User: How can a small helical binder grip a surface of strands and a loop, where greasy side chains lie among charged groups and exposed backbone? My target is a PaaI family thioesterase from a Syntrophomonadaceae bacterium.

Target: MSEIENRGLEEELFNVLVEHNLQAPFYNMLGLKPTGLGKGWARYSLTLNRQHCNAQGIPHGGVIATMADTAMGNALGTMGIRPLTAELTLHLINSPQVGAQVVVEAEVVSTGSRLGFTKAIVTCEGRIVATAQGCFVNAGPVGP

Starting binder: SLLTEEEKEELTEEMAFVRQYMAMEMGEPYKDGNFTMTKIGDHTVEVTTEDGTKTFNLLDEDQFEEIAALFVEALEAEQ

Folding the sequences together gives this model.
């Protein structure tokens, strides 16, 4: 059983978010997995394989972008906000290797009535792979 | 569209503030005229104007919107 760290979320919200992630077809297709959820915070991992690569066998930057977007959106989810991506900024710094476990940590920076702002850092074996910033529309409360 | 005209305007103000905030180092002030802001903690910004000093929690909806508006007003006052 995969263990997901719960950093102080109420059990009902934690379970809703976990179930959302387990049922998400795109996350399952990529092998993108939550490893931690807390108020305004989320951590995900992904083990890179050939399916994540371009035709030259290099991990696709879009996979890293998806990791960041997912973690940043779910960080807002832990605040009870259902997020819709409005803007995603990604700075790719180092390419990870196929076979490596890539980790993303995201946190909420600020929240207004209609918009939430987030940041994320993507690492692999202690090295920075990418940094990201996101802006999300508040699409209403998180629900079942 | 995804956003109303009002939401597009707020996005611009809030983005401008957040971009400046993200560029700041902890404890180093940003100054524009009589407006000074300093990152003093996680999600916490201290603002000094001619009316005094106030602390803003960026995770509080009203406080975040207030500081974003103050920031843009300070930028526009320098024009």
């Amino acid at each position: 059983m995969s263990e997901i760290e719960n950093r102080g979320l109420e059990e009902e919200l934690f379970n809703v978010l976990v179930e959302h992630n387990l049922q998400a077809p795109f996350y399952n297709m990529l092998g993108l997995k939550p490893t931690g959820l807390g108020k305004g915070w989320a951590r995900y991992s992904l083990t890179l394989n050939r399916q994540h690569c371009n035709a030259q066998g290099i991990p696709h930057g879009g996979v890293i972008a998806t990791m960041a977007d997912t973690a940043m959106g779910n960080a807002l989810g832990t605040m009870g906000i259902r997020p819709l991506t409005a803007e995603l900024t990604l700075h790719l710094i180092n390419s990870p290797q196929v076979g490596a476990q890539v980790v993303v940590e995201a946190e909420v920076v600020s929240t207004g009535s209609r918009l939430g702002f987030t940041k994320a850092i993507v690492t692999c074996e202690g090295r920075i792979v990418a940094t990201a910033q996101g802006c999300f529309v508040n699409a209403g409360p998180v629900g079942p | 569209s995804l956003l109303t005209e009002e939401e597009k305007e707020e996005l611009t103000e809030e983005m401008a503030f957040v971009r400046q905030y993200m560029a700041m180092e902890m404890g180093e002030p940003y100054k524009d005229g009589n407006f000074t802001m300093t990152k003093i903690g996680d999600h916490t910004v201290e603002v000094t104007t001619e009316d005094g000093t106030k602390t803003f929690n960026l995770l509080d909806e009203d406080q975040f919107e207030e500081i974003a508006a103050l920031f843009v007003e300070a930028l526009e006052a320098e024009q």

Reply: It has to cover nonpolar surface while leaving polar groups access to water or a partner. All structures and binding outcomes here come from computation rather than measurement.

User: What does p.Glu61Lys do in the binder's second helix?

Reply: Predicted binding is essentially unchanged. Lysine lies against target Gly112 and Ser113 as glutamate does, so charge reversal seems tolerated, although binder Glu6 loses its salt bridge to target Arg114. The start remains the best design so far.

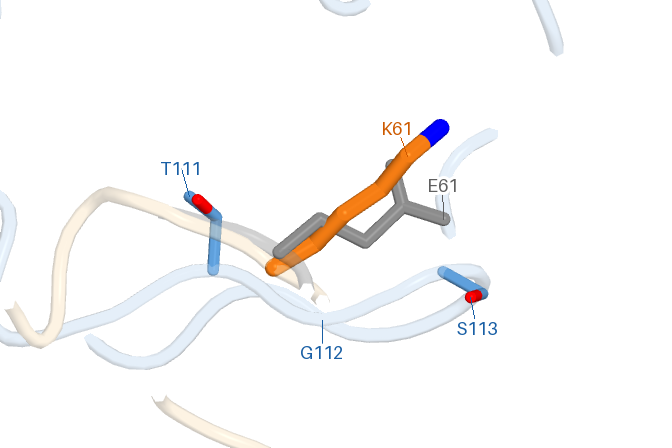
The p.Glu61Lys edit, with the old side chain gray, the new one orange, and target Thr111, Gly112 and Ser113 blue. Dashes in these pictures mark polar contacts in a single prediction; the text follows the consensus of the predictions, so the two can differ.

User: What about p.Leu3Phe with p.Glu9Lys?

Reply: This variant is predicted to bind about as well as the start, and is not kept. In the binder's opening loop, Leu3 rests on target Val137, which phenylalanine only grazes. Position 9, in the first helix, has no lasting target contact either way.

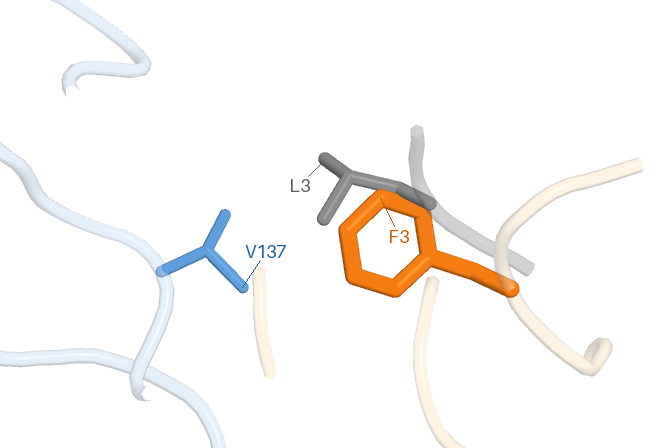
The p.Leu3Phe edit beside target Val137.

User: And p.Leu3Phe with p.Glu14Gln?

Reply: Predicted binding is much stronger. The binder shifts, and position 3 leaves target Val137 for Ala86, Arg114 and Leu115, whose nonpolar portions can suit an aromatic ring. Binder Leu2 gains a backbone hydrogen bond to target Arg114. In the first helix, Gln14 touches target Phe117 as glutamate does, but without a charge. Since Phe3 brings no gain alongside Lys9, Gln14 or the pairing may matter, but neither edit is isolated. Both carry forward.

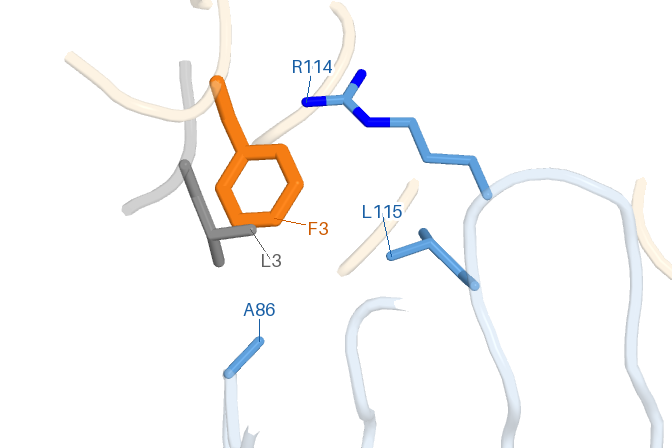
The p.Leu3Phe edit near target Ala86, Arg114 and Leu115, with the old binder overlaid on the new pose.

User: On that background, what does p.Leu11Met do?

Reply: It makes predicted binding stronger. This first-helix position keeps target Cys135 and trades Phe117 for Leu115. Flexible, unbranched methionine may settle more easily into that nonpolar patch. This variant becomes the best design so far.

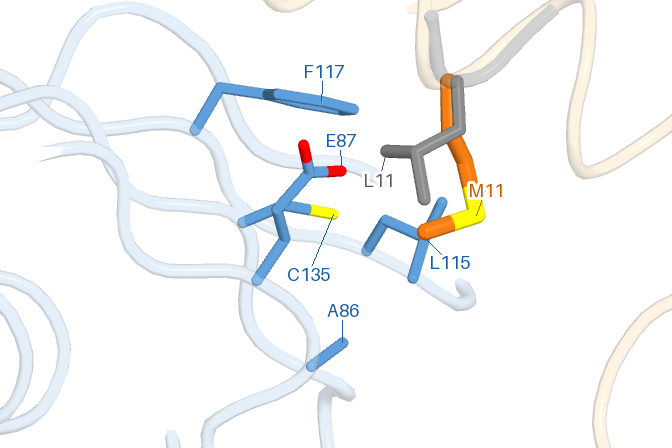
The p.Leu11Met edit with target Leu115, Phe117 and Cys135.

User: How does p.Phe3Lys with p.Met15Asn compare?

Reply: Predicted binding is far weaker, so neither is kept. Before the edits, binder Phe3 meets target Ala86 and Arg114, while first-helix Met15 spans target Glu87, Phe117, Gln133, Gly134 and Cys135. The variant cannot be placed reliably. Making two hydrophobic groups polar plausibly costs packing, but their shares are unknown.

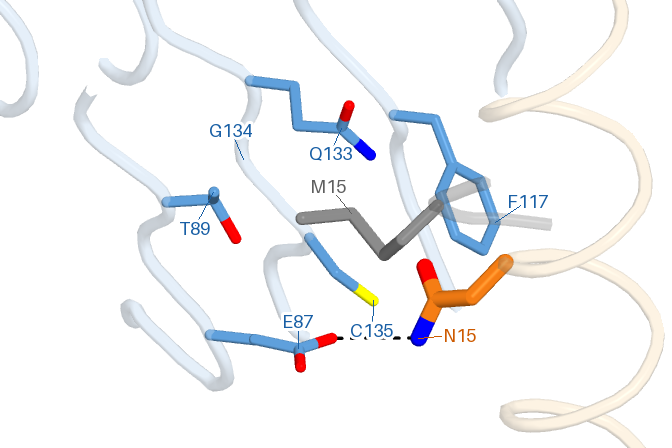
The p.Met15Asn edit among target Glu87, Phe117, Gln133 and Cys135.

User: What happens with p.Met22Phe, further along that helix?

Reply: Much weaker binding is predicted. Methionine reaches target Lys119, Ala120, Ile121, Thr131 and Gln133; phenylalanine loses Ala120 and Ile121, and binder Arg19 no longer rests against target His91. The rigid ring probably fits these strands poorly. Met22 stays.

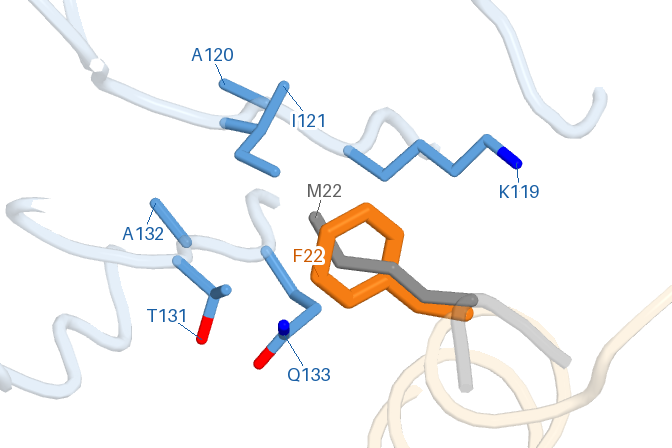
The p.Met22Phe edit facing target Lys119, Ala120, Ile121, Thr131 and Gln133.

User: And p.Leu58Met, in a binder loop?

Reply: Predicted binding weakens sharply, so Leu58 stays. A backbone hydrogen bond to target Ser110 gives way to packing there and backbone pairing with Thr111. Nearby binder residues gain contacts too, but Met15 loses target Gln133 and Gly134, and binder Val18 loses target Val109. The local gains may come at the first helix's expense.

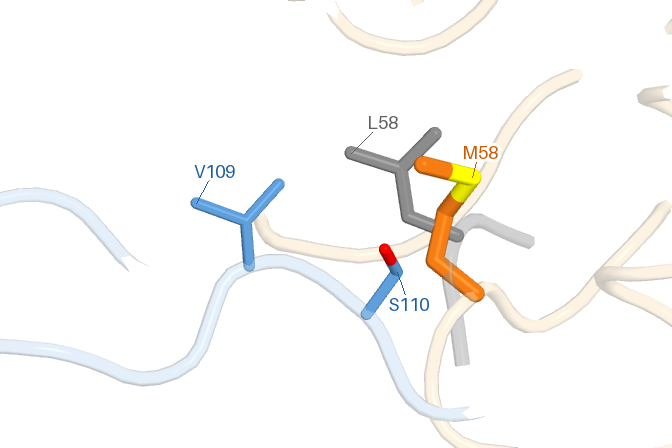
The p.Leu58Met edit beside target Val109 and Ser110.

User: What of the loop edits p.His43Trp and p.Leu59Ile?

Reply: Together they give far weaker predicted binding and are dropped. Binder His43 hydrogen-bonds to the backbone of target Val108 and leans on Val109, while binder Leu59 only skims the surface. No dependable arrangement emerges for the variant. Bulky tryptophan might disrupt that hydrogen bond, though the edits cannot be separated.

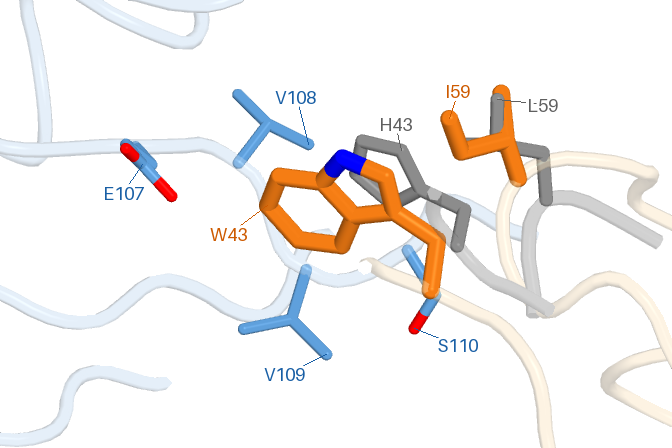
The p.His43Trp and p.Leu59Ile edits near target Val108, Val109 and Ser110.

User: How about p.Arg19Lys with p.Glu61Asp?

Reply: Predicted binding is much weaker, despite the conserved charges. Binder Arg19 hydrogen-bonds to target His91 and touches Gln133, whereas lysine finds no stable partner. Binder position 61 swaps a hydrogen bond to the target's Ser113 backbone for one to Thr111. Binder Met15 also loses target Gln133, Gly134 and Cys135. Either edit could be responsible, and neither carries forward.

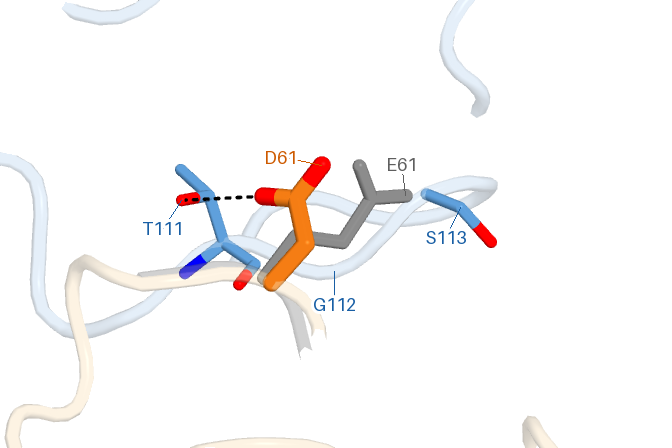
The p.Glu61Asp edit by target Thr111, Gly112 and Ser113, with the old binder overlaid on the new pose.

User: What does p.Met22Ala do?

Reply: It leaves predicted binding about level. Alanine retains only target Lys119 and Gln133. Binder Arg19 trades packing on target His91 for a salt bridge to Glu87, while binder Lys39 approaches the like-charged target Lys119. Methionine's reach seems dispensable, or compensated, so phenylalanine's problem is more likely its shape. The best design so far keeps Met22.

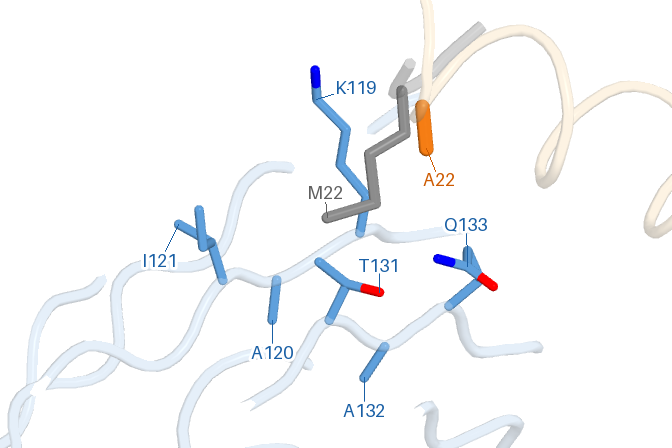
The p.Met22Ala edit facing target Lys119, Ile121, Thr131 and Gln133.

User: And p.Arg19Ile alone?

Reply: Binding is predicted to be weaker. Isoleucine still touches target Gln133 but loses both the packing and the hydrogen bond with His91. As lysine also misses His91, arginine's length and broad polar tip may be what suits this spot. Arg19 stays.

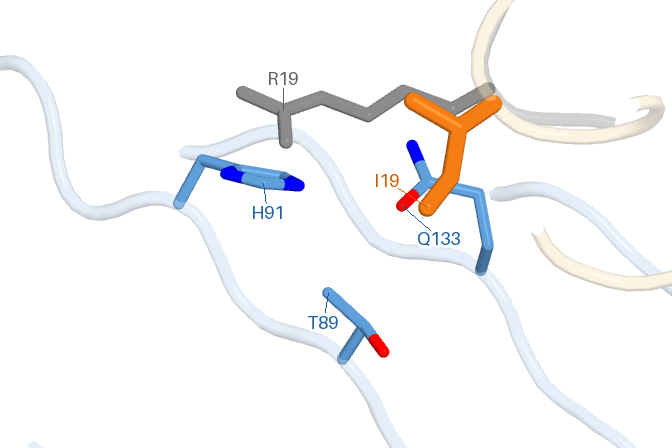
The p.Arg19Ile edit with target Thr89, His91 and Gln133.

User: What follows from p.Phe64Gly, in the second helix?

Reply: Predicted binding becomes much weaker. The ring covers target Ser110 and Phe117, whereas glycine merely brushes Ser110 and Thr111. Binder Leu58 and Leu59 gain contacts, but Met15 loses target Glu87, Gly134 and Cys135. Lost aromatic packing is a likely cause, and glycine may also loosen the helix. Phe64 is retained.

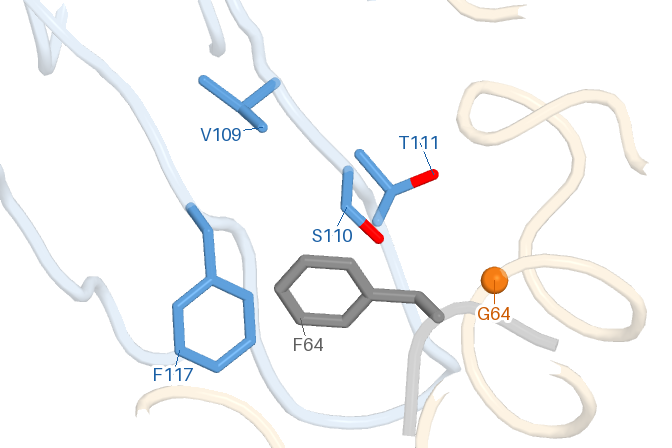
The p.Phe64Gly edit near target Ser110, Thr111 and Phe117.

User: How does p.Met15Gln fare?

Reply: This variant has far weaker predicted binding. The binder shifts, and of methionine's broad footprint glutamine keeps only target Phe117. Binder Val18 also loses target Val109 and Gln133. Glutamine is similar in length to methionine, which suggests that its polar amide is costly to bury here. Met15 remains.

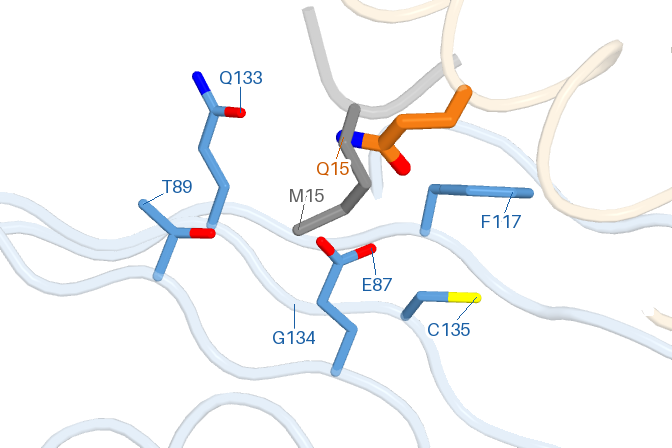
The p.Met15Gln edit among target Glu87, Phe117, Gln133 and Cys135.

User: What about p.Glu61Val with p.Phe64His?

Reply: The prediction is much weaker binding, and both are set aside. Binder Glu61 hydrogen-bonds to the target's Ser113 backbone, which valine's side chain cannot do, and histidine is a more polar partner than phenylalanine for target Phe117. Either could matter, but the variant's placement is too uncertain to read new contacts.

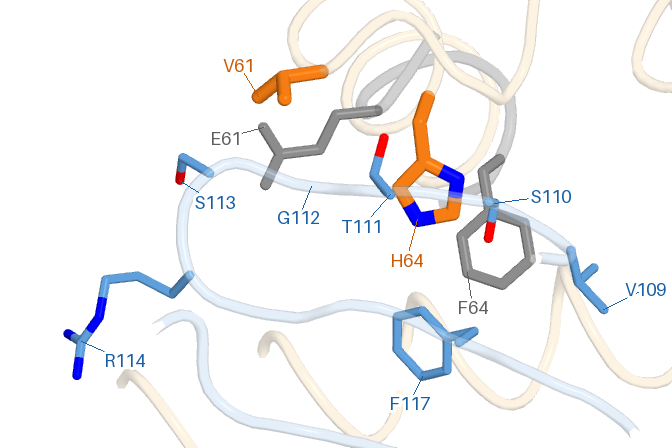
The p.Glu61Val and p.Phe64His edits near target Ser110, Gly112, Ser113 and Phe117.

User: And p.Phe3His with p.Glu61Asp?

Reply: Predicted binding is weaker, so neither is adopted. His3 holds no consistent contact where Phe3 meets target Ala86 and Arg114, and binder Asp61 again bonds to target Thr111 in place of Ser113. The binder shifts, with Met15 losing target Gln133 and Gly134. Both Asp61 variants fare worse, but each includes another edit.

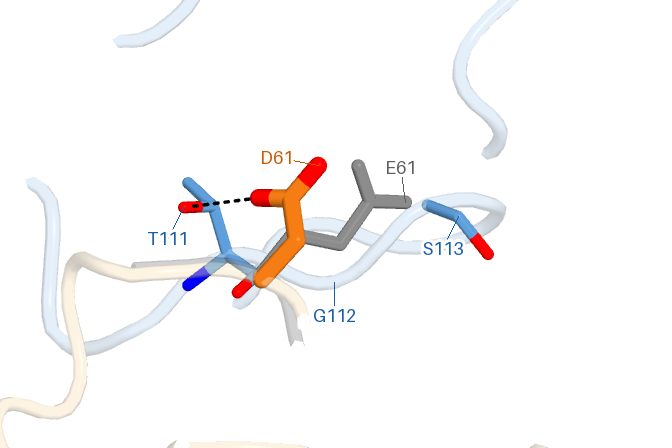
The p.Glu61Asp edit beside target Thr111, Gly112 and Ser113, with the old binder superimposed on the new pose.

User: What does p.Met11Phe do?

Reply: It greatly weakens predicted binding. Phenylalanine keeps target Leu115 and Cys135 and adds Glu87, yet binder Met15 loses target Gln133 and Gly134, and binder Val18 loses target Val109. A ring bulkier than leucine or methionine may disturb how the helix sits. Met11 stays.

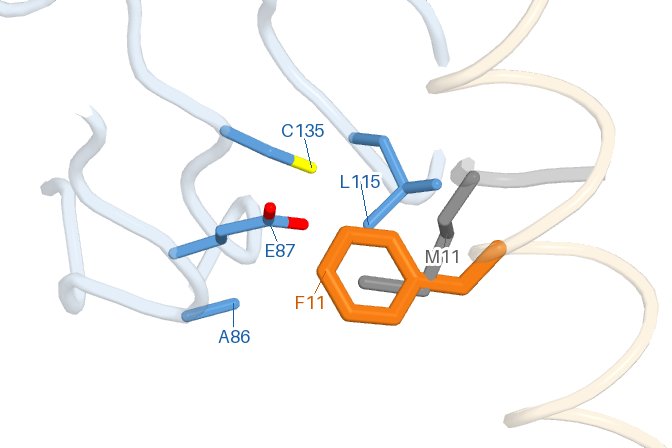
The p.Met11Phe edit with target Ala86, Glu87, Leu115 and Cys135.

User: Which design is best overall?

Reply: The one carrying p.Leu3Phe, p.Leu11Met and p.Glu14Gln. Its predicted binding is much stronger than the start's, and its interface is modelled with confidence.

Final binder: SLFTEEEKEEMTEQMAFVRQYMAMEMGEPYKDGNFTMTKIGDHTVEVTTEDGTKTFNLLDEDQFEEIAALFVEALEAEQ

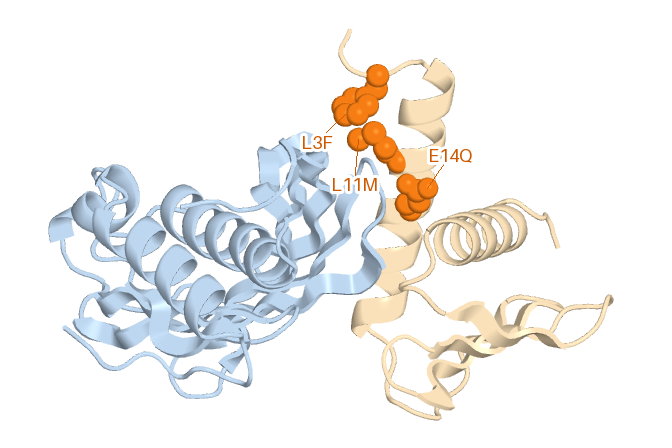
The final complex, with the target pale blue, the binder pale orange and the side chains changed from the start as orange spheres.

User: What does this target want from a binder?

Reply: The predictions favor a helix laying flexible, nonpolar side chains across the strands: binder Met11 at target Leu115 and Cys135, and binder Met15 at target Phe117 and Gln133 through Cys135. They also favor arginine at binder position 19 to reach target His91, and phenylalanine at binder position 64 against target Phe117.

Binder Phe3 and neutral Gln14 are favored as a pair. Binder His43 and Glu61 hydrogen-bond to target backbone, though His43 is never edited alone and Lys61 is tolerated in the starting design. Binder position 22 accepts methionine or alanine.

On the binder, the predictions argue against polar amides at 15, phenylalanine at 11 or 22, isoleucine at 19, methionine at 58 and glycine at 64. Be wary of new contacts that come at the expense of Met15's packing across the strands.